# Shaping a minibinder against a Kordiimonas heme NO-binding protein

Our target was a heme NO-binding domain-containing protein from Kordiimonas, possibly just one domain of it: MKGIVFTEFLSMVDEVFSPLVTEEIILACDLKTGGAYTSVGTYDYKELVALVVALSKRTETPVSQLVKAFGEYLFFALVKNFPEHIDTNQDIFSFLESIEDYIHIEVKKLYPDAQLPTIACEQPQNGTLLFDYKSRCPFADLAEGLITACAEHFKVAVSITREKVCETGTSATFMIQKMA

We began with this 72-residue minibinder: SREETERKYEERKKELEEFAKEIGMSLEDFLEFAERDLDKMQEVLRKYFPEERVQEFARHFRLYQSYERYLQ

Predicted starting complex, target first:
């Protein structure tokens, strides 16, 4: 998992809660990194899981809710850092369909060792997209958060439901429907 | 509170100063180096400290950055 994910997560904790909470969750975890990450480094995703679980306990907030909130936060961080790749499309479905064949390719040019989810899309009918997510990491809630913030960015109201859920959170099929 | 955050910030600086002194650097130069190249700083520290202590440095430095950013 790329270090930017960890640095953005800890920045979210600093901003949404406080640096005191960030210290508490780092001290609660026996991290190989000690909580220090570089954006270009590659680290074990299990350190992120540990930090989220500690945050869940500290804030009495469900893990799934925190992971989804982080997905929303992370999307806008990506927009800030890579606006040319996200703002080239006028339609949310065209953007989501481009992730596997365009966005992931561009990310790998910048981060050759990036470990990215596999995305497959199809539009079974007008106004509906099936977004099939598969990853080594148990972060289907993160993907939902990213899609939610994406819809906000494109200023389109959507409903998002999961048609298929893996118990480990490593895969999900999202049904995304544009609302009138 | 801001007062508690300021105390924690000073605590992190005190902890980091102990590492800087052992390797013969001023705190200012030490922090600049760590900001520029954290991996290289950790490599240097491994020559003077066991891995457990280098992990402590990494935690102190990360928290130092969080507190500094908040207090700006």
């Amino acid at each position: 998992m790329k270090g930017i994910v960890f640095t953005e997560f800890l920045s979210m904790v600093d901003e949404v809660f406080s640096p005191l909470v960030t210290e508490e969750i780092i001290l609660a975890c026996d991290l190989k990194t000690g909580g220090a990450y570089t954006s270009v480094g590659t680290y074990d995703y299990k350190e992120l899981v540990a930090l989220v679980v500690a945050l869940s306990k500290r804030t009495e907030t469900p893990v799934s809710q925190l992971v989804k909130a982080f997905g929303e936060y992370l999307f806008f961080a990506l927009v800030k850092n890579f606006p040319e790749h996200i703002d080239t499309n006028q339609d949310i479905f065209s953007f989501l369909e481009s992730i596997e064949d365009y966005i992931h390719i561009e990310v790998k040019k910048l981060y050759p060792d990036a470990q990215l989810p596999t995305i497959a899309c199809e539009q079974p009918q007008n106004g509906t997209l099936l977004f099939d997510y598969k990853s080594r990491c148990p972060f289907a809630d993160l993907a939902e958060g990213l899609i939610t913030a994406c819809a906000e960015h494109f200023k389109v109201a959507v409903s998002i439901t999961r048609e298929k859920v893996c118990e480990t959170g490593t895969s999900a099929t999202f049904m995304i429907q544009k609302m009138a | 509170s801001r007062e508690e955050t300021e105390r924690k910030y000073e605590e992190r600086k005190k902890e980091l100063e102990e590492f800087a002194k052992e390797i013969g650097m001023s705190l200012e130069d030490f922090l600049e180096f760590a900001e520029r190249d954290l991996d290289k700083m950790q490599e240097v520290l491994r020559k003077y400290f066991p891995e457990e202590r280098v992990q402590e440095f990494a935690r102190h430095f990360r928290l130092y950055q969080s507190y500094e950013r908040y207090l700006q």

Let's get our bearings at the site. The target offered a helical face carrying acidic Asp14 and Glu23 among nonpolar Leu10, Pro19, Leu20, Ile26 and Leu27, with a loop alongside running from Leu31 through Thr38. The binder laid helix 4 across this surface, with helix 1 near the target's Leu20 and Glu23, and helix 3 beside the loop.

Every structure and every effect on binding you'll hear about came from computer prediction, not measurement. Each step was compared with the best design up to that point, which I'll call the reference.

## Step 1: Q55R

With Q55R in helix 4, the binder was predicted to bind the target more readily. Gln55 had hydrogen-bonded to the backbone of the target's Leu31. Arg55 rested against the target's Lys32 instead, and the binder's Leu38 picked up the target's Ala36. Arginine beside lysine may surprise you, but both have long hydrocarbon stems, and a snugger fit along the loop may have outweighed the lost bond. This became the reference.

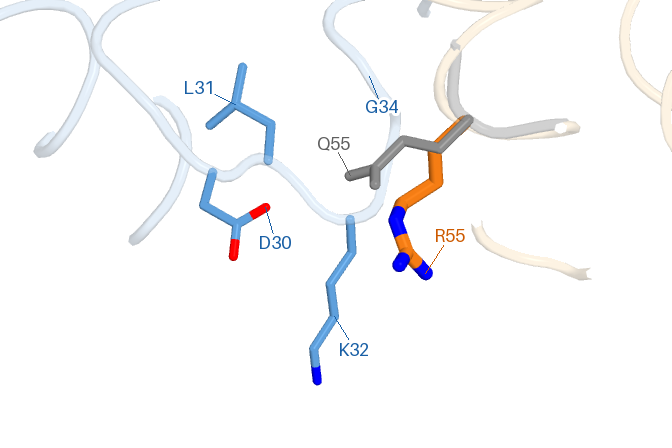
Q55R beside the target's Leu31 and Lys32, with the old side chain gray, the new one orange and target residues blue. In every panel, a dashed line is a polar contact in that particular model; the text counts only contacts that most of the models share.

## Step 2: S66R

The S66R variant's predicted grip on the target loosened sharply. Ser66, in helix 4, had hydrogen-bonded to the target's Asp14; with arginine there, the binder could not be placed reliably. The charge looked suitable, so I suspect the side chain was too long for the space. We kept serine.

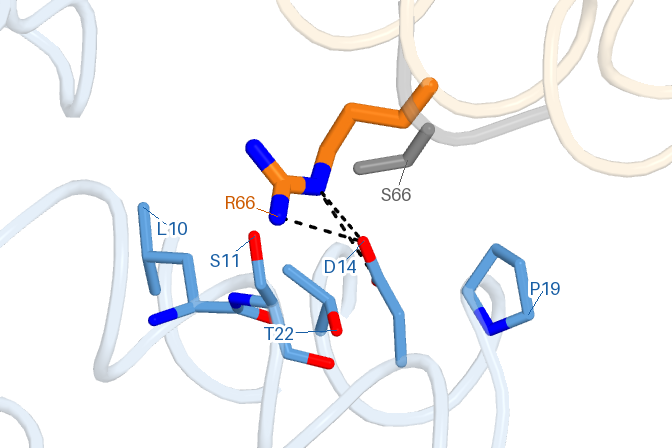
S66R near the target's Asp14, Pro19 and Thr22.

## Step 3: R62L

For R62L, the computed change in binding was a large decrease. Arg62, also in helix 4, had done two jobs, lying against the target's Leu10, Gly35 and Ala36 while forming a salt bridge with Asp14. Leucine gave no trustworthy complex, plausibly because it offered neither the reach nor a polar tip. Arginine stayed.

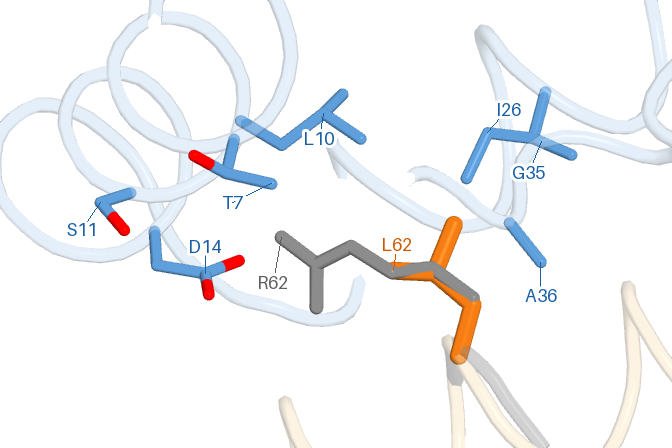
R62L among the target's Leu10, Asp14, Gly35 and Ala36.

## Step 4: R59W and R62L

Together, R59W and R62L fell far below the reference in predicted binding. The binder's Arg59 had covered the target's Ile26 and Leu27, and Arg62 had paired with Asp14, but this variant's position on the target was uncertain. Since R62L alone had done similar damage, we learned little about tryptophan. Neither mutation was kept.

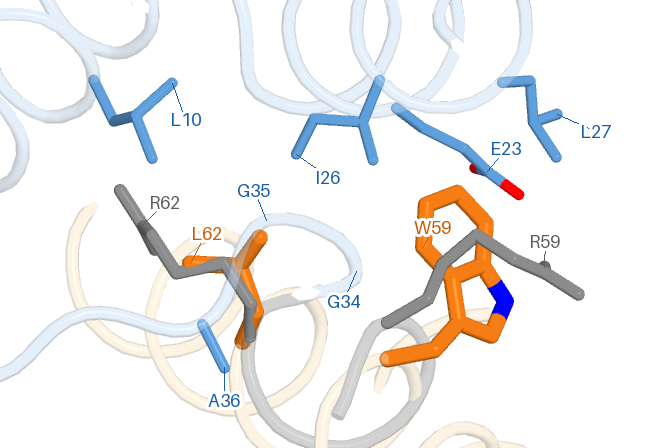
R59W and R62L facing the target's Leu10, Ile26, Leu27 and Ala36.

## Step 5: R62E

The R62E variant showed reduced binding in the prediction. Glu62 still touched the target's Leu10, Gly35 and Ala36, but the salt bridge to Asp14 was gone, which suggests that the charge pair mattered beyond the packing. Curiously, an acid near an acid cost less than leucine had, and the contacts didn't tell us why. The reference stood.

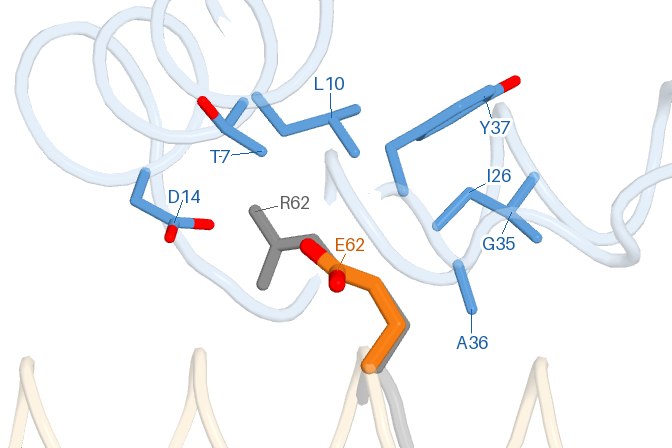
R62E near the target's Leu10, Asp14 and Ala36.

## Step 6: K8E

Carrying K8E in helix 1, the binder was expected to bind much less readily. Lys8 had leaned on the target's Glu23 and formed a salt bridge with it. With glutamate, no dependable arrangement emerged, probably because attraction had turned into repulsion. We kept lysine.

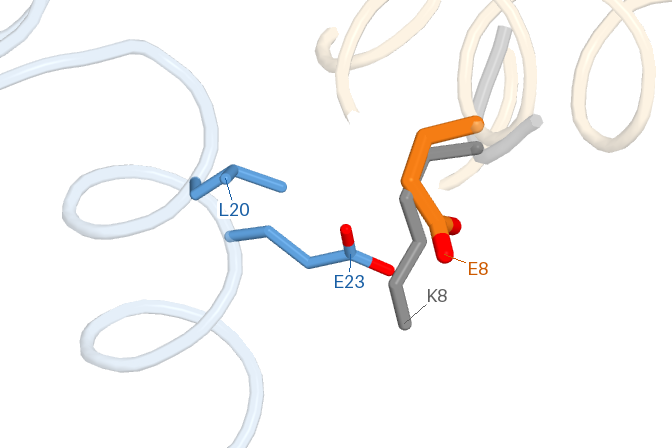
K8E opposite the target's Leu20 and Glu23.

## Step 7: R59M

With R59M, the modelled grip neither tightened nor loosened appreciably. Met59 covered the target's Ile26 and Leu27 just as arginine had. Elsewhere, the binder's Lys8 gained the target's Leu20, while its Leu38 lost the target's Ala36 and Thr38. This nonpolar patch apparently needed a flexible hydrocarbon chain more than a charge. With no gain, the reference stayed.

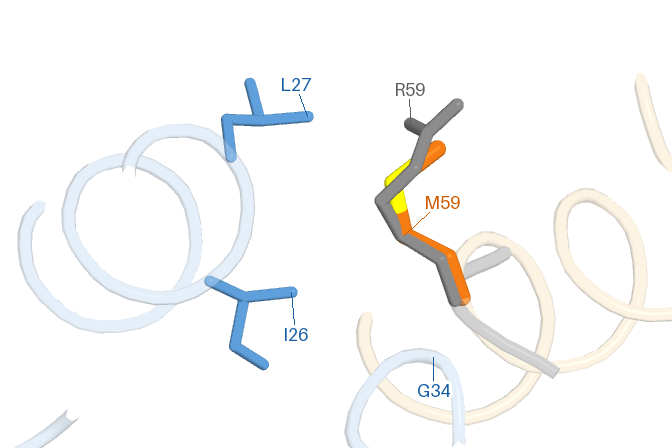
R59M over the target's Ile26 and Leu27.

## Step 8: S66W

For S66W, the prediction was a steep drop in binding. In place of serine's hydrogen bond to the target's Asp14, we had a bulky ring and no reliable docking. Arginine and tryptophan differ in chemistry but are both large, so crowding seemed the likeliest shared problem. Serine remained.

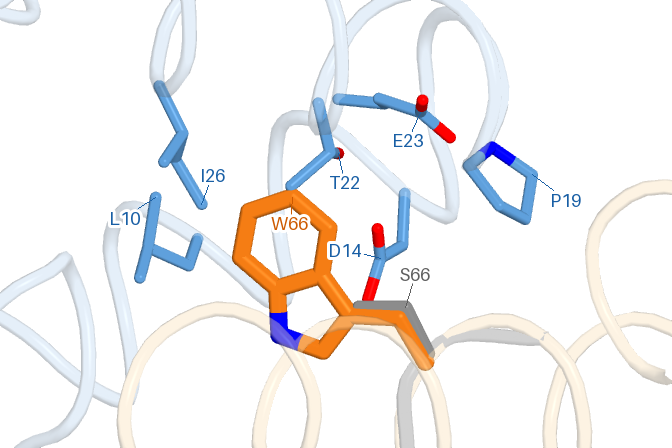
S66W, with the variant laid onto the earlier design's pose, near the target's Asp14, Pro19 and Thr22.

## Step 9: Q42R

The Q42R variant outperformed the reference in predicted binding. Gln42, in helix 3, had made no lasting contact with the target. Arg42 reached the loop and hydrogen-bonded to the backbone of the target's Thr33 and Ala36, while the binder's Lys8 also met the target's Leu20. Arginine's tip suits exposed backbone carbonyls, and it probably helped anchor the loop. Our reference now carried Q42R and Q55R.

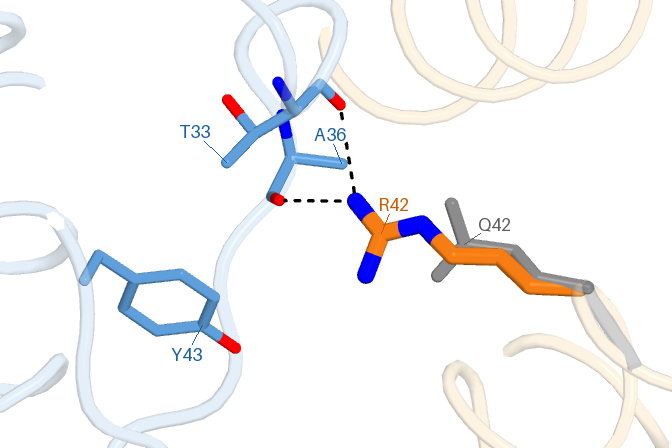
Q42R beside the target's Thr33, Ala36 and Tyr43.

## Step 10: R55I and R62N

The variant with R55I and R62N showed greatly reduced binding in the model. Ile55 still lay against the target's Lys32. Asn62 stayed against Gly35 and Ala36 and hydrogen-bonded to the Gly35 backbone, but lost Leu10 and the Asp14 salt bridge. The binder's Arg59 also traded its backbone hydrogen bond with the target's Gly34 for simple contact. Earlier steps made position 62 the suspect, though we couldn't separate the mutations. Both were dropped.

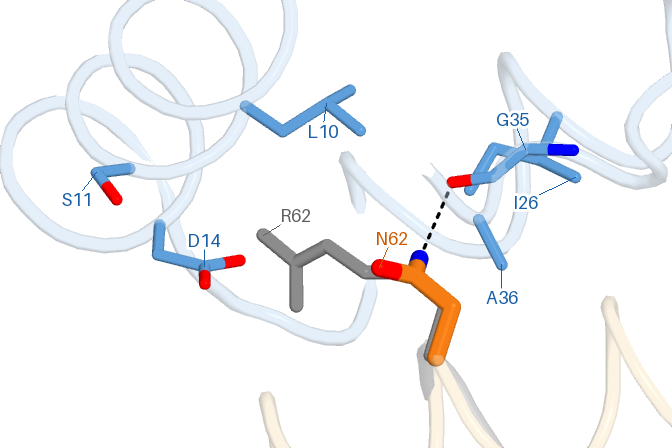
R62N near the target's Leu10, Asp14, Gly35 and Ala36.

## Step 11: S66R

When S66R was made in the current reference, the binder was predicted to bind far less readily. Once more, replacing serine's bond to the target's Asp14 left no credible complex. The added loop contacts from Arg42 evidently couldn't compensate, so we kept Ser66.

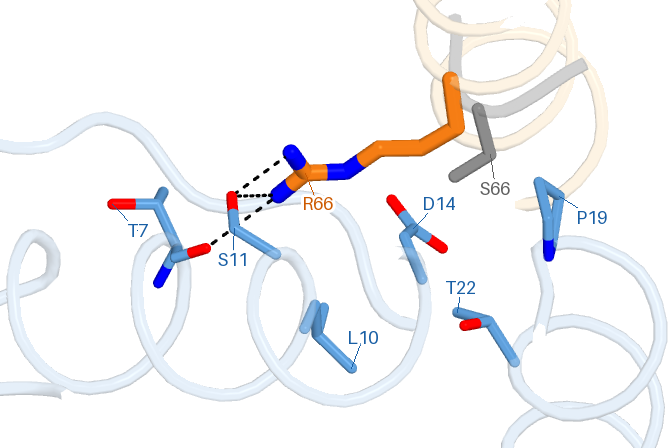
S66R among the target's Leu10, Asp14, Pro19 and Thr22.

## Step 12: K8R

The K8R variant's predicted grip was about the same. Arg8 gave up lysine's close packing against the target's Glu23, but retained both the salt bridge to it and the contact with Leu20. Either positive side chain seemed to serve, and lysine stayed.

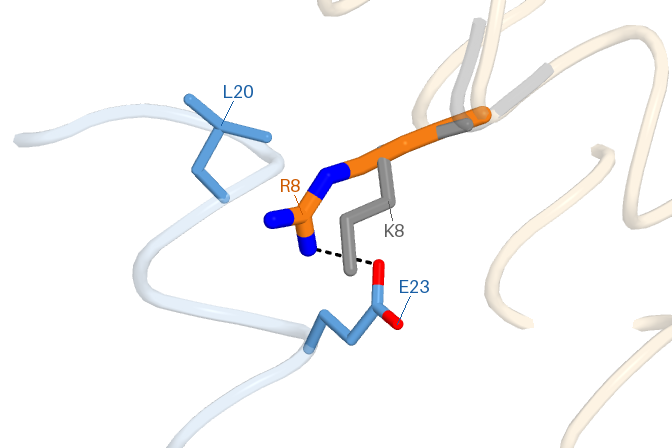
K8R beside the target's Leu20 and Glu23.

## Step 13: R12H and D39E

For R12H with D39E, the computed change in binding was an increase. In helix 1, Arg12 had begun with a salt bridge to the target's Glu23 but by now only grazed it; His12 made a hydrogen bond there. In helix 3, Asp39 had just brushed the target's Thr38 and Tyr43, whereas Glu39, one carbon longer, hydrogen-bonded to Tyr43.

The binder's Arg42 and Leu63 also settled against the target's Thr33 and Ile26, respectively, while Lys8 left Leu20. Either new bond could have helped, and both mutations entered the reference.

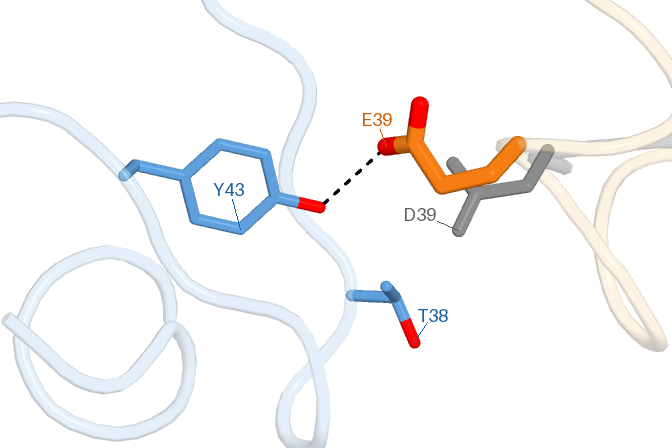
D39E near the target's Thr38 and Tyr43.

## Step 14: K8N and R55H

Combining K8N and R55H gave a design that trailed the reference in predicted binding. Asn8 scarcely reached the target's Leu20 and Glu23, and the salt bridge disappeared. His55 swapped arginine's packing against the target's Lys32 for a hydrogen bond to its backbone. Losing the positive charge at position 8 was a plausible cause, but histidine may have contributed. We kept neither.

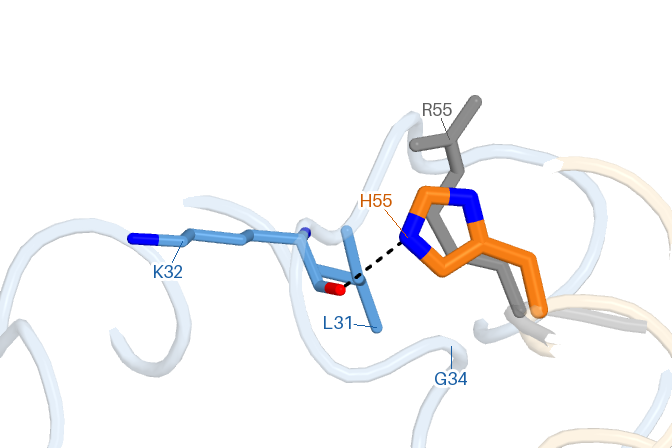
R55H beside the target's Leu31, Lys32 and Gly34.

## Step 15: R42I

The R42I variant showed weaker predicted binding. Isoleucine's side chain cannot hydrogen-bond, and it lost arginine's hold on the target's Thr33 and Ala36. The binder's Leu38, Glu39 and Ala58 also let go of the target's Tyr37, Tyr43 and Gly34, respectively, although Glu39 gained Thr38. Arg42 had seemingly steadied this whole edge of the interface, and it stayed.

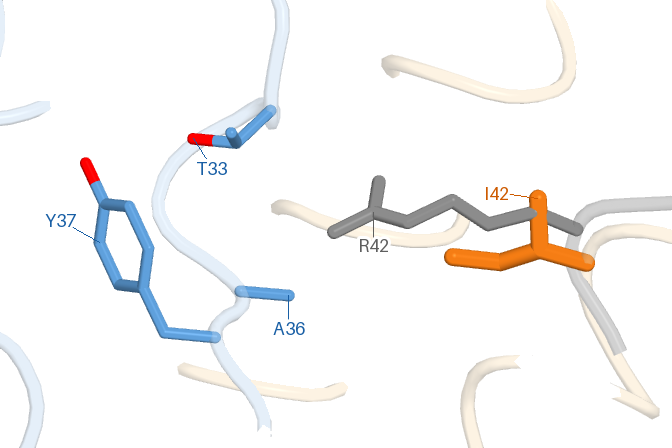
R42I facing the target's Thr33, Ala36 and Tyr37.

## Step 16: E4S

With E4S in helix 1, the binder was expected to bind about as before. Glu4 had rested on the target's Leu20, which the shorter serine hardly reached. That contact apparently contributed little, and the reference was unchanged.

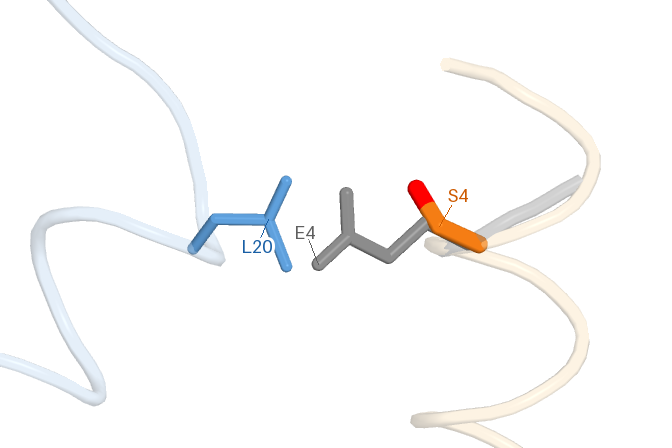
E4S near the target's Leu20.

## Step 17: E4M and R42F

With E4M and R42F, the modelled grip loosened. Met4 touched the target's Leu20 as glutamate had. Phe42 only skimmed the target's Ala36, without arginine's backbone bonds. The binder's Leu38 lost the target's Ala36 and Tyr37, although its Glu39 gained a hydrogen bond to Thr38. The resemblance to R42I pointed toward position 42, without clearing methionine. Both mutations were set aside.

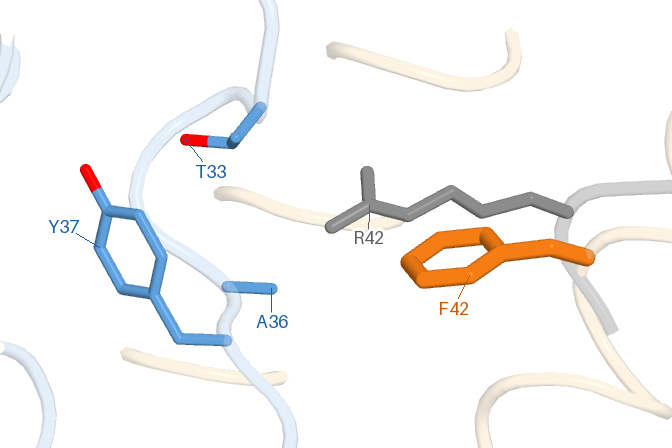
R42F beside the target's Thr33, Ala36 and Tyr37.

## What this target wants from a binder

The best design came from step 13 and carried R12H, D39E, Q42R and Q55R. It had a confidently modelled interface and far better predicted binding than the start.

Here is its sequence: SREETERKYEEHKKELEEFAKEIGMSLEDFLEFAERDLEKMREVLRKYFPEERVREFARHFRLYQSYERYLQ

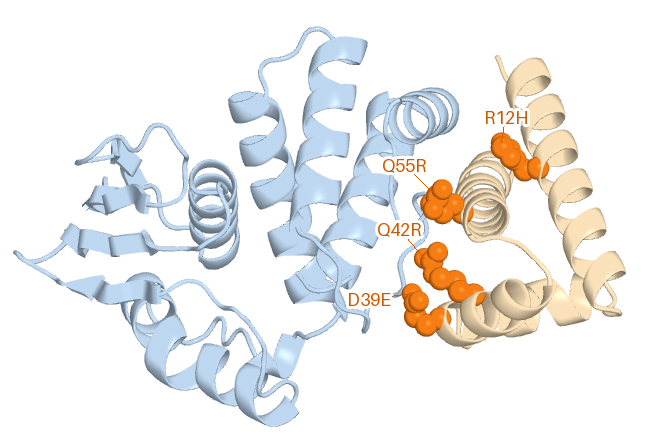
The final complex, with the target pale blue, the binder pale orange and side chains that differ from the start as orange spheres.

So what did the predictions favor? First, positive partners for the target's acids: binder Arg62 for Asp14, and lysine or arginine at position 8 for Glu23. Beside Asp14, they favored small, hydrogen-bonding Ser66.

Second, they favored reaching the target's loop, with binder Arg42 bonding to its backbone and Arg55 lying along Lys32. His12 and Glu39, bonding to the target's Glu23 and Tyr43, were favored as a pair.

Third, the modelled interface kept the target's nonpolar surface covered. Arginine or methionine at binder position 59 served over Ile26 and Leu27, while position 4 seemed forgiving. The binder's Leu63, Tyr67 and Tyr70 lay along the target's helical face, and its Arg69 also paired with Asp14, though none of these was varied.

And what should you avoid? The predictions argued against bulk at binder position 66, an acid at 8, a nonpolar side chain at 42, and giving up the arginine at 62.